# Editing a minibinder against a peptidase MA-like protein

The target was a peptidase MA-like domain-containing protein from the Terrabacteria group.

Target sequence: MSNKFIEDLSIRLAQRSKRQLIEGMISRTPHQVATEKAVAALQVYPLLLLLLAHDYPTKVWILDKGEKPSSAAILSPRVRRKRWHSTCIGVDDCEGLTDVVDSYVAMVVSWKTLLVMRHEFAHVVTTFFSPATRRKIERLYVDARAHATFTEPLAGESLGEYIACAMSYYFFPDLREELLAVDPALYNAVDEILGQAELVSQRIGQLDMGRVATPEPELNLAR

Starting binder: MSSDIDEEELYKRLVRHYSRFFKKIALAALANASPSNIGAYVAAVKELAKDLYPFLLDDDDDLDKIIKEVVDVKDSYLKENK

Predicted complex (target, then binder):
Amino acid sequence: MSNKFIEDLSIRLAQRSKRQLIEGMISRTPHQVATEKAVAALQVYPLLLLLLAHDYPTKVWILDKGEKPSSAAILSPRVRRKRWHSTCIGVDDCEGLTDVVDSYVAMVVSWKTLLVMRHEFAHVVTTFFSPATRRKIERLYVDARAHATFTEPLAGESLGEYIACAMSYYFFPDLREELLAVDPALYNAVDEILGQAELVSQRIGQLDMGRVATPEPELNLAR
Amino acid sequence: MSSDIDEEELYKRLVRHYSRFFKKIALAALANASPSNIGAYVAAVKELAKDLYPFLLDDDDDLDKIIKEVVDVKDSYLKENK
């Protein structure tokens, strides 16, 4: 009781394994094979991003074959009934979707491919971007639209899909090379974001193990 | 997929979330600290917060709020452990 906050924090940091964070976000899974696929899919993301998503929190609902996204209890009523005006695309036409609800981020996704899961978690990660970061990438999106530099048609449908396609491509060697070739500015932005997240992830790991770097002796005080 | 929450309101939630997150990191780190090395632990947590700045935070005022939470943890630790 008096130590609940400290106990919760110690459990999370001491249990910083990516598997434990990913499993802790899963609100529903149809079976263990789907759970293992989600771990494999999301384990490529830097530890920092998994920590932030888990702590916000994020709820992951894994759909089995034949299940419709609208059946996921974690979706808001609005998103469950949403229809795109120009295309009449409904939520049940999607292999995955992400919804920012008042108290959590909801990720609903089919377990059949690593790509779909990685793509959908990229929407979760994008939720954490500052407005300035979103605007920087939006400028890249406007330029990509003007020059038709999309890795696939989905990347051109919205800023959110532009980012999510890029992040999902980044985690597959062949698709990563395609992203760099087609849209090098977007590749560099994603590479920088994921690289910085990985650097912070490594520093969290060192700090949690009680490893604190002693500042090197100053050779002069000019700095 | 889109959200009803406007971008500015979401960002305000995120700054509060990041502040609580780094407070938790500071508290966990200080569990291994002593009066002789607490300054190094606090400095390490401040550097972690600064490393988030390029893509998660828009301005120095938001970063300063996060750093203040980390410093407050240190001050509470020193007060409680003296």

Every structure and binding change here was computed by a predictive model, not measured.

## Round 1: Glu7Tyr + Ile25Leu

Per the model, binding after Glu7Tyr + Ile25Leu fell far below that of the starting design, which remained the reference. Both edits sat in the binder's first helix. Glu7 had rested against target Pro131, whereas the tyrosine lay against Arg134. Leu25 met target Ile204 just as isoleucine had. Removing a negative charge near an arginine may have hurt, but neither edit was tested alone.

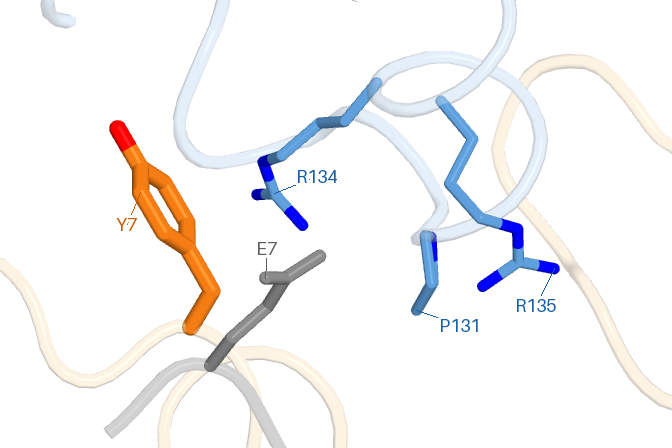
Glu7Tyr beside target Pro131, Arg134 and Arg135, with the old side chain gray, the new one orange and the target's residues blue. Only one of the repeated predictions is pictured each time, with dashes for its possible hydrogen bonds; some don't hold up in repeat predictions, and the text doesn't count them.

## Round 2: Leu14Asn + Leu48Met

Adding Leu14Asn + Leu48Met was predicted to tighten binding, and this design became the reference. In the first helix, Leu14 had leaned on target Tyr56 and Phe128. Asparagine instead hydrogen-bonded to Tyr56 and the backbone of Thr127, while neighboring binder Arg13 gained bonds to target Tyr56 and the Tyr104 backbone.

In the second helix, Met48 kept leucine's contacts with target Val200 and Arg203 and also reached Ile204 and Leu207. Satisfying polar groups at one site and covering more hydrophobic surface at the other could both have helped.

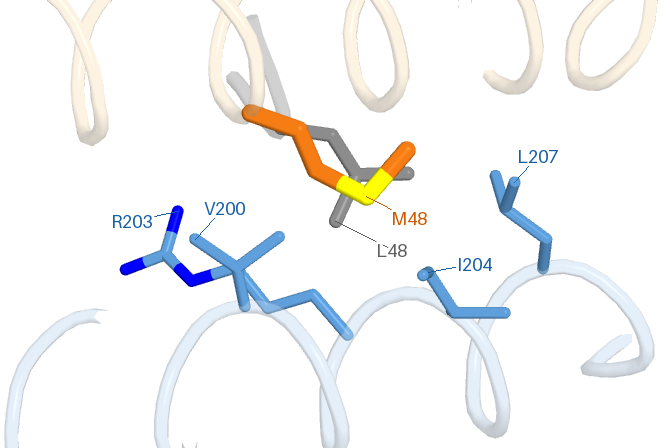
Leu48Met with target Val200, Arg203, Ile204 and Leu207.

## Round 3: Lys24Arg + Leu56Gln

Lys24Arg + Leu56Gln was likely a large setback and was dropped. Arg24 preserved the lysine's salt bridge to target Asp55. On the second helix, however, Gln56 gave up leucine's packing against target Phe128, making a backbone hydrogen bond to Ser130 instead. Binder Phe55 also lost its backbone bond to Ser130. A polar side chain replacing a greasy contact seemed the more plausible culprit.

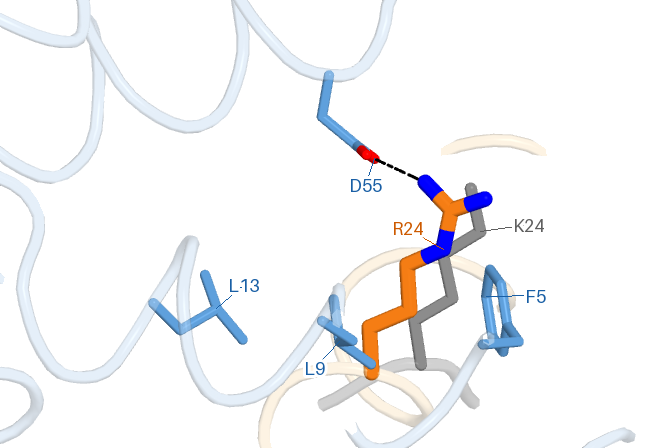
Lys24Arg with target Phe5, Leu9, Leu13 and Asp55.

## Round 4: Tyr18Leu + Glu47Arg + Asp58Leu

With Tyr18Leu + Glu47Arg + Asp58Leu, modelled binding moved downward, so the reference stood. Tyr18, in the first helix, had packed against target Leu52 and Phe128 and bonded to the latter's backbone; the smaller leucine only grazed Leu52. Asp58, in the loop after the second helix, had hydrogen-bonded to target Ser130 and the Ala132 backbone, which a leucine side chain cannot do. Position 47 made little contact either way. Either of the two losses could explain the decline.

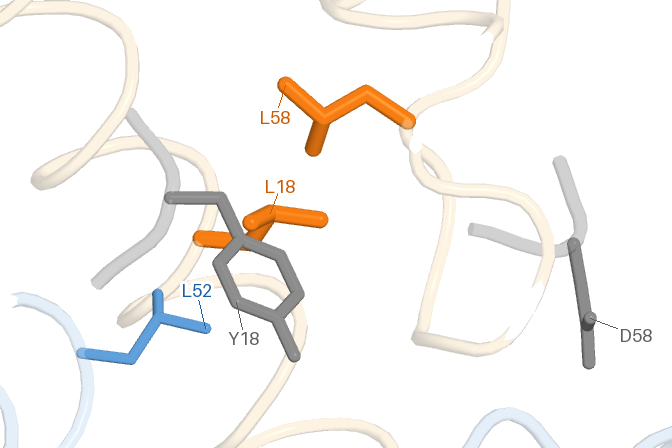
Asp58Leu and Tyr18Leu with target Leu52, the old binder laid onto the new pose.

## Round 5: Tyr18Asn + Leu57Phe

Tyr18Asn + Leu57Phe was expected to weaken binding and was not kept. Asn18 scarcely reached target Leu52 and Phe128, while loop position 57 only brushed target Ser130 before and after. Again, a smaller residue at 18 accompanied a decline, suggesting that this hydrophobic patch needed a ring to fill it.

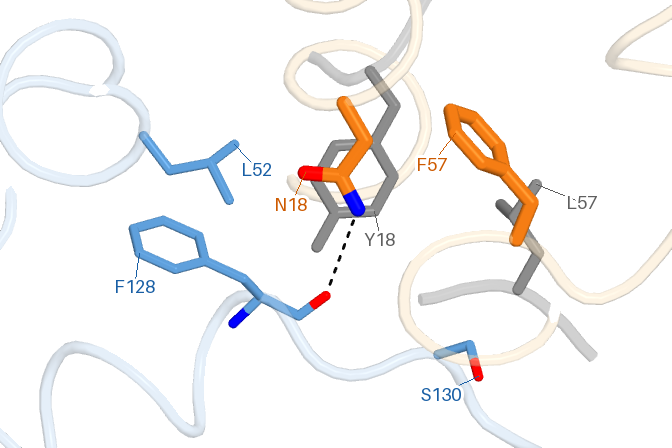
Tyr18Asn and Leu57Phe with target Leu52, Phe128 and Ser130.

## Round 6: Tyr18Phe + Asn32Ala + Asp58Asn

Tyr18Phe + Asn32Ala + Asp58Asn was likely a wash, leaving the reference unchanged. Phe18 kept the packing against target Leu52 and Phe128 without tyrosine's hydrogen bond, so the ring apparently mattered more than the hydroxyl. Asn58 held on to the target's Ala132 backbone but lost the bond to Ser130. Position 32 remained on the fringe, near target Leu207.

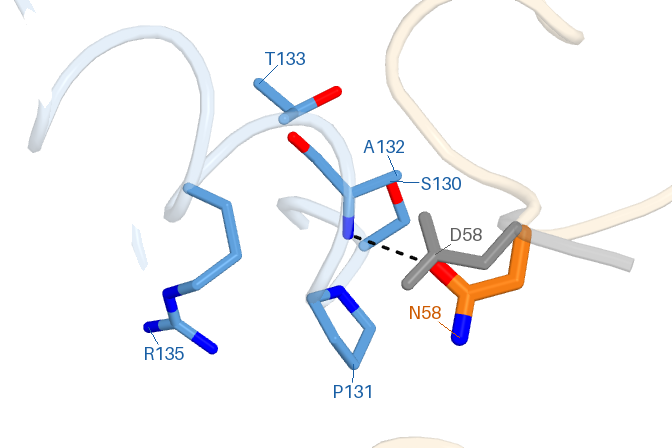
Asp58Asn with target Ser130, Pro131, Ala132, Thr133 and Arg135.

## Round 7: Arg13Met + His17Tyr

Computed binding after Arg13Met + His17Tyr moved neither up nor down, and the reference stayed. Met13 gave up arginine's hydrogen bonds to target Tyr56 and the backbones of Val101, Asp102 and Tyr104. One helical turn along, Tyr17 retained histidine's packing against target Leu52, Asp55 and Tyr56 and added Phe128. The larger ring may have offset the loss, or those bonds may have been worth little.

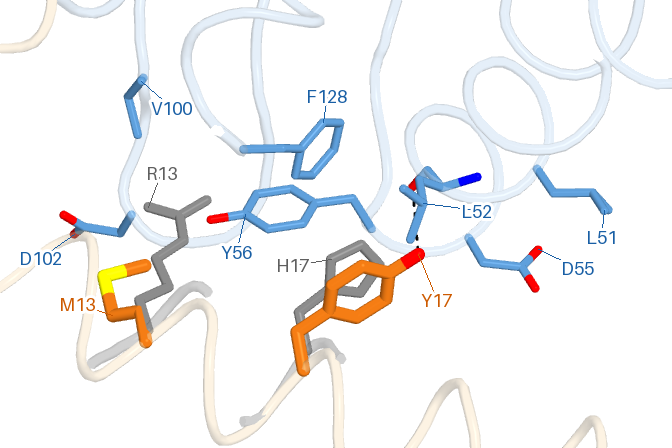
His17Tyr and Arg13Met with target residues including Leu52, Asp55, Tyr56, Asp102 and Phe128.

## Round 8: Ile5Ser + Asp51Glu

Adding Ile5Ser + Asp51Glu made no real difference to predicted binding, and neither was kept. Ser5, in the binder's N-terminal loop, lost isoleucine's contact with target Val100. In the second helix, Glu51 lost aspartate's salt bridge to target Arg203 and its backbone bond to Gln196. These interactions appeared dispensable.

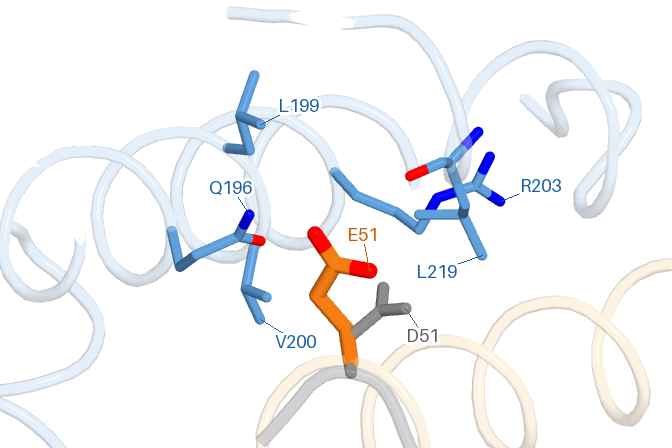
Asp51Glu with target Gln196, Leu199, Val200 and Arg203.

## Round 9: Glu7Met + Ala29Leu

Glu7Met + Ala29Leu was a likely setback, so the reference held. Met7 still lay against target Arg134 but no longer against Pro131. In the first helix, Leu29 touched target Leu207 as alanine had. Both uncharged replacements for Glu7 had now appeared in losing designs, consistent with a preference for an acid near the target's Arg134 and Arg135.

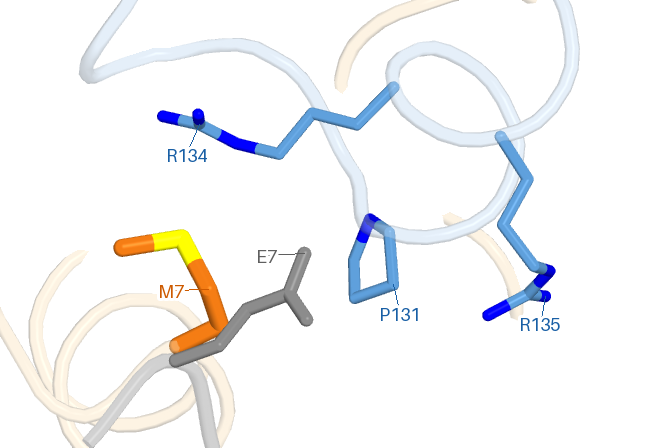
Glu7Met with target Pro131, Arg134 and Arg135.

## Round 10: Asn14Thr + Lys24Val

Per the model, binding dropped steeply after Asn14Thr + Lys24Val, and the pair was discarded. The model could not place this binder reliably, so its contacts offered no explanation. The edits removed the asparagine that had bonded to target Tyr56 and Thr127 and the lysine that had paired with Asp55. Both newcomers were also beta-branched, a shape that helices tend to disfavor.

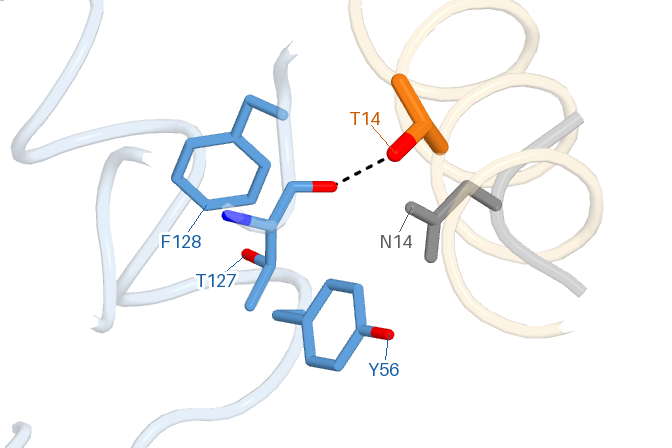
Asn14Thr with target Tyr56, Thr127 and Phe128.

## Round 11: Val45Ile + Pro54Glu + Leu56Ile

Adding Val45Ile + Pro54Glu + Leu56Ile, all in the second helix, was predicted to loosen binding, and the reference stood. Ile45 made firmer contact with target Leu207, but Glu54 lost proline's backbone bond to target Thr133, and Ile56 only skimmed Phe128. Together with round 3, this hinted that position 56 needed leucine's shape as well as its hydrophobicity.

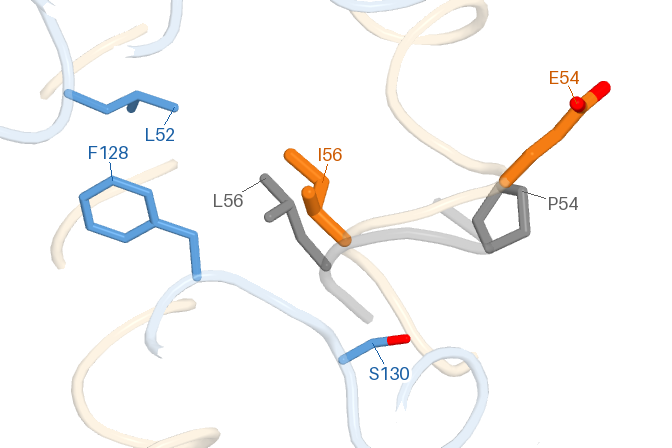
Leu56Ile and Pro54Glu with target Leu52, Phe128 and Ser130.

## Round 12: Met1Thr + Phe21Val + Ala44Tyr

Met1Thr + Phe21Val + Ala44Tyr likely came out even and was not adopted. The binder's first residue shifted from target His85 to Trp84. Val21, in the first helix, kept target Leu51 and Leu52 but lost phenylalanine's reach to Leu48 and Asp55. On the second helix, where alanine had hardly made contact, Tyr44 spread over target Arg203, Leu207 and Val212 and hydrogen-bonded to Gln206. Gain and loss may have cancelled.

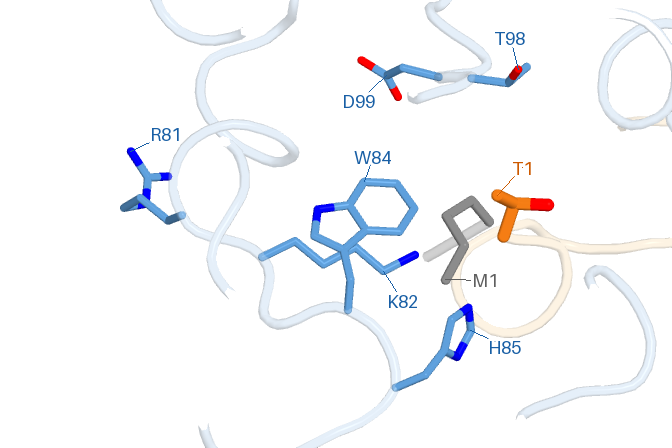
Met1Thr with target residues including Lys82, Trp84, His85 and Thr98.

## Round 13: Arg13Lys + Tyr41Lys

Modelled binding after Arg13Lys + Tyr41Lys stayed level, and so the reference remained. Lys13 kept the bonds to the target's Val101 and Asp102 backbones but lost those to Tyr56 and Tyr104. In the second helix, Lys41 traded tyrosine's contacts with target Leu207 and Gly210 for a bond to the Asp208 backbone. Both sites seemed tolerant.

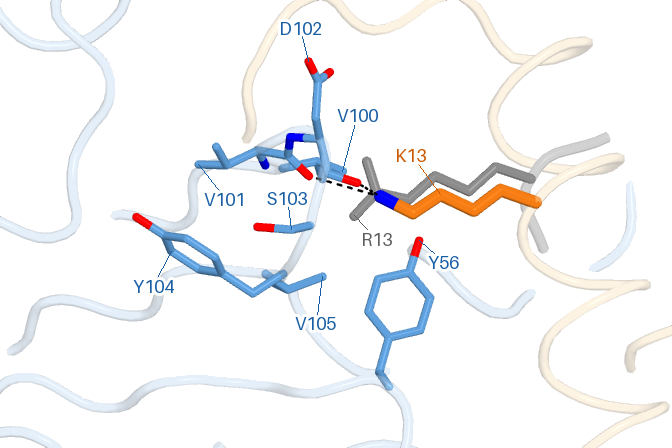
Arg13Lys with target Tyr56 and the stretch from Val100 to Val105.

## Round 14: Ser2Leu + Tyr18Phe + Ile25Leu

Ser2Leu + Tyr18Phe + Ile25Leu was expected to strengthen binding, and this design became the reference. Ser2, in the N-terminal loop, had made no lasting contact, whereas leucine settled against target Thr98 and His123. Phe18 preserved the ring's packing against target Leu52 and Phe128. Leu25 rested on target Ile204, where the reference's isoleucine had only brushed Leu207.

The new hydrophobic anchor at position 2 was an appealing explanation, since the other edits had earlier appeared in level or losing designs, but it was never isolated.

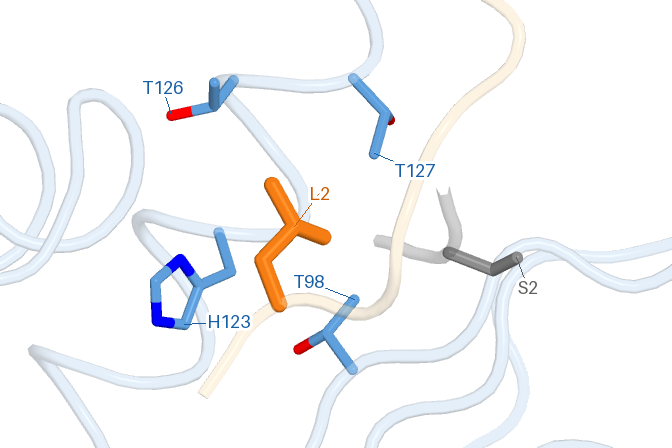
Ser2Leu with target Thr98, His123, Thr126 and Thr127, the old binder laid onto the new pose.

## Round 15: Ser3Gln + Asn14Phe

Ser3Gln + Asn14Phe was likely a major setback and was dropped. Ser3 had tied the N-terminal loop to a target strand through hydrogen bonds with Thr98 and Asp99; glutamine lost them. Phe14 packed against target Phe128 but could not replace asparagine's bonds to Tyr56 and Thr127. Binder Arg13 also lost its bond to Tyr56, and binder Phe18 slipped off Phe128, suggesting that the bulky ring disturbed its neighbors.

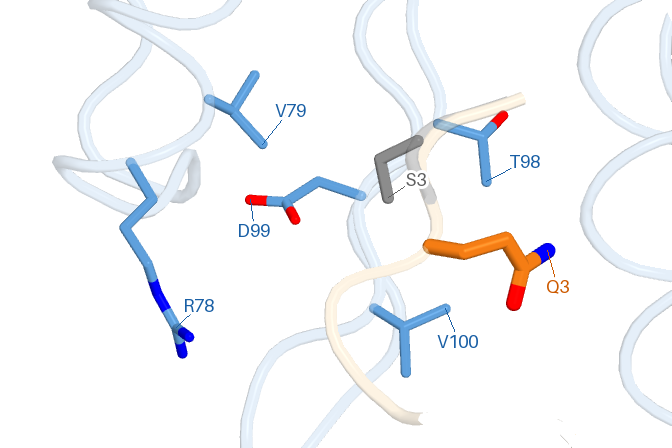
Ser3Gln with target Arg78, Val79, Thr98, Asp99 and Val100.

## The final design

The best design came from round 14 and carried Ser2Leu + Leu14Asn + Tyr18Phe + Ile25Leu + Leu48Met. Its predicted binding was far better than the starting design's, and its interface was modelled with confidence.

Final binder: MLSDIDEEELYKRNVRHFSRFFKKLALAALANASPSNIGAYVAAVKEMAKDLYPFLLDDDDDLDKIIKEVVDVKDSYLKENK

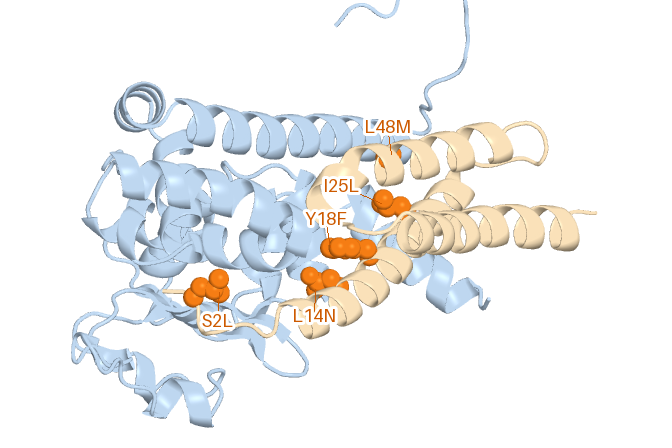
The final complex, with the target pale blue, the binder pale orange and the side chains that differ from the start as orange spheres.

## What this target wants

The predictions favored hydrophobic packing around the target's Leu52 and Phe128, supplied by an aromatic ring at binder position 18 and leucine at 56. They also favored Met48 and Leu25 against the target helix bearing Ile204, and Leu2 against target Thr98 and His123.

Among polar residues, the model preferred a compact hydrogen-bonding asparagine at 14 for target Tyr56 and Thr127, and serine at 3 for the target's strand. It also favored keeping Glu7, which formed salt bridges with target Arg134 and Arg135 in the final design, and Lys24 opposite Asp55. Binder positions 5, 13, 41 and 51 looked more forgiving.

Since edits always came in groups, these preferences were inferences. The predictions argued against shrinking the ring at 18, putting phenylalanine or threonine at 14, removing the charge at 7, and replacing Leu56 with a polar or beta-branched side chain.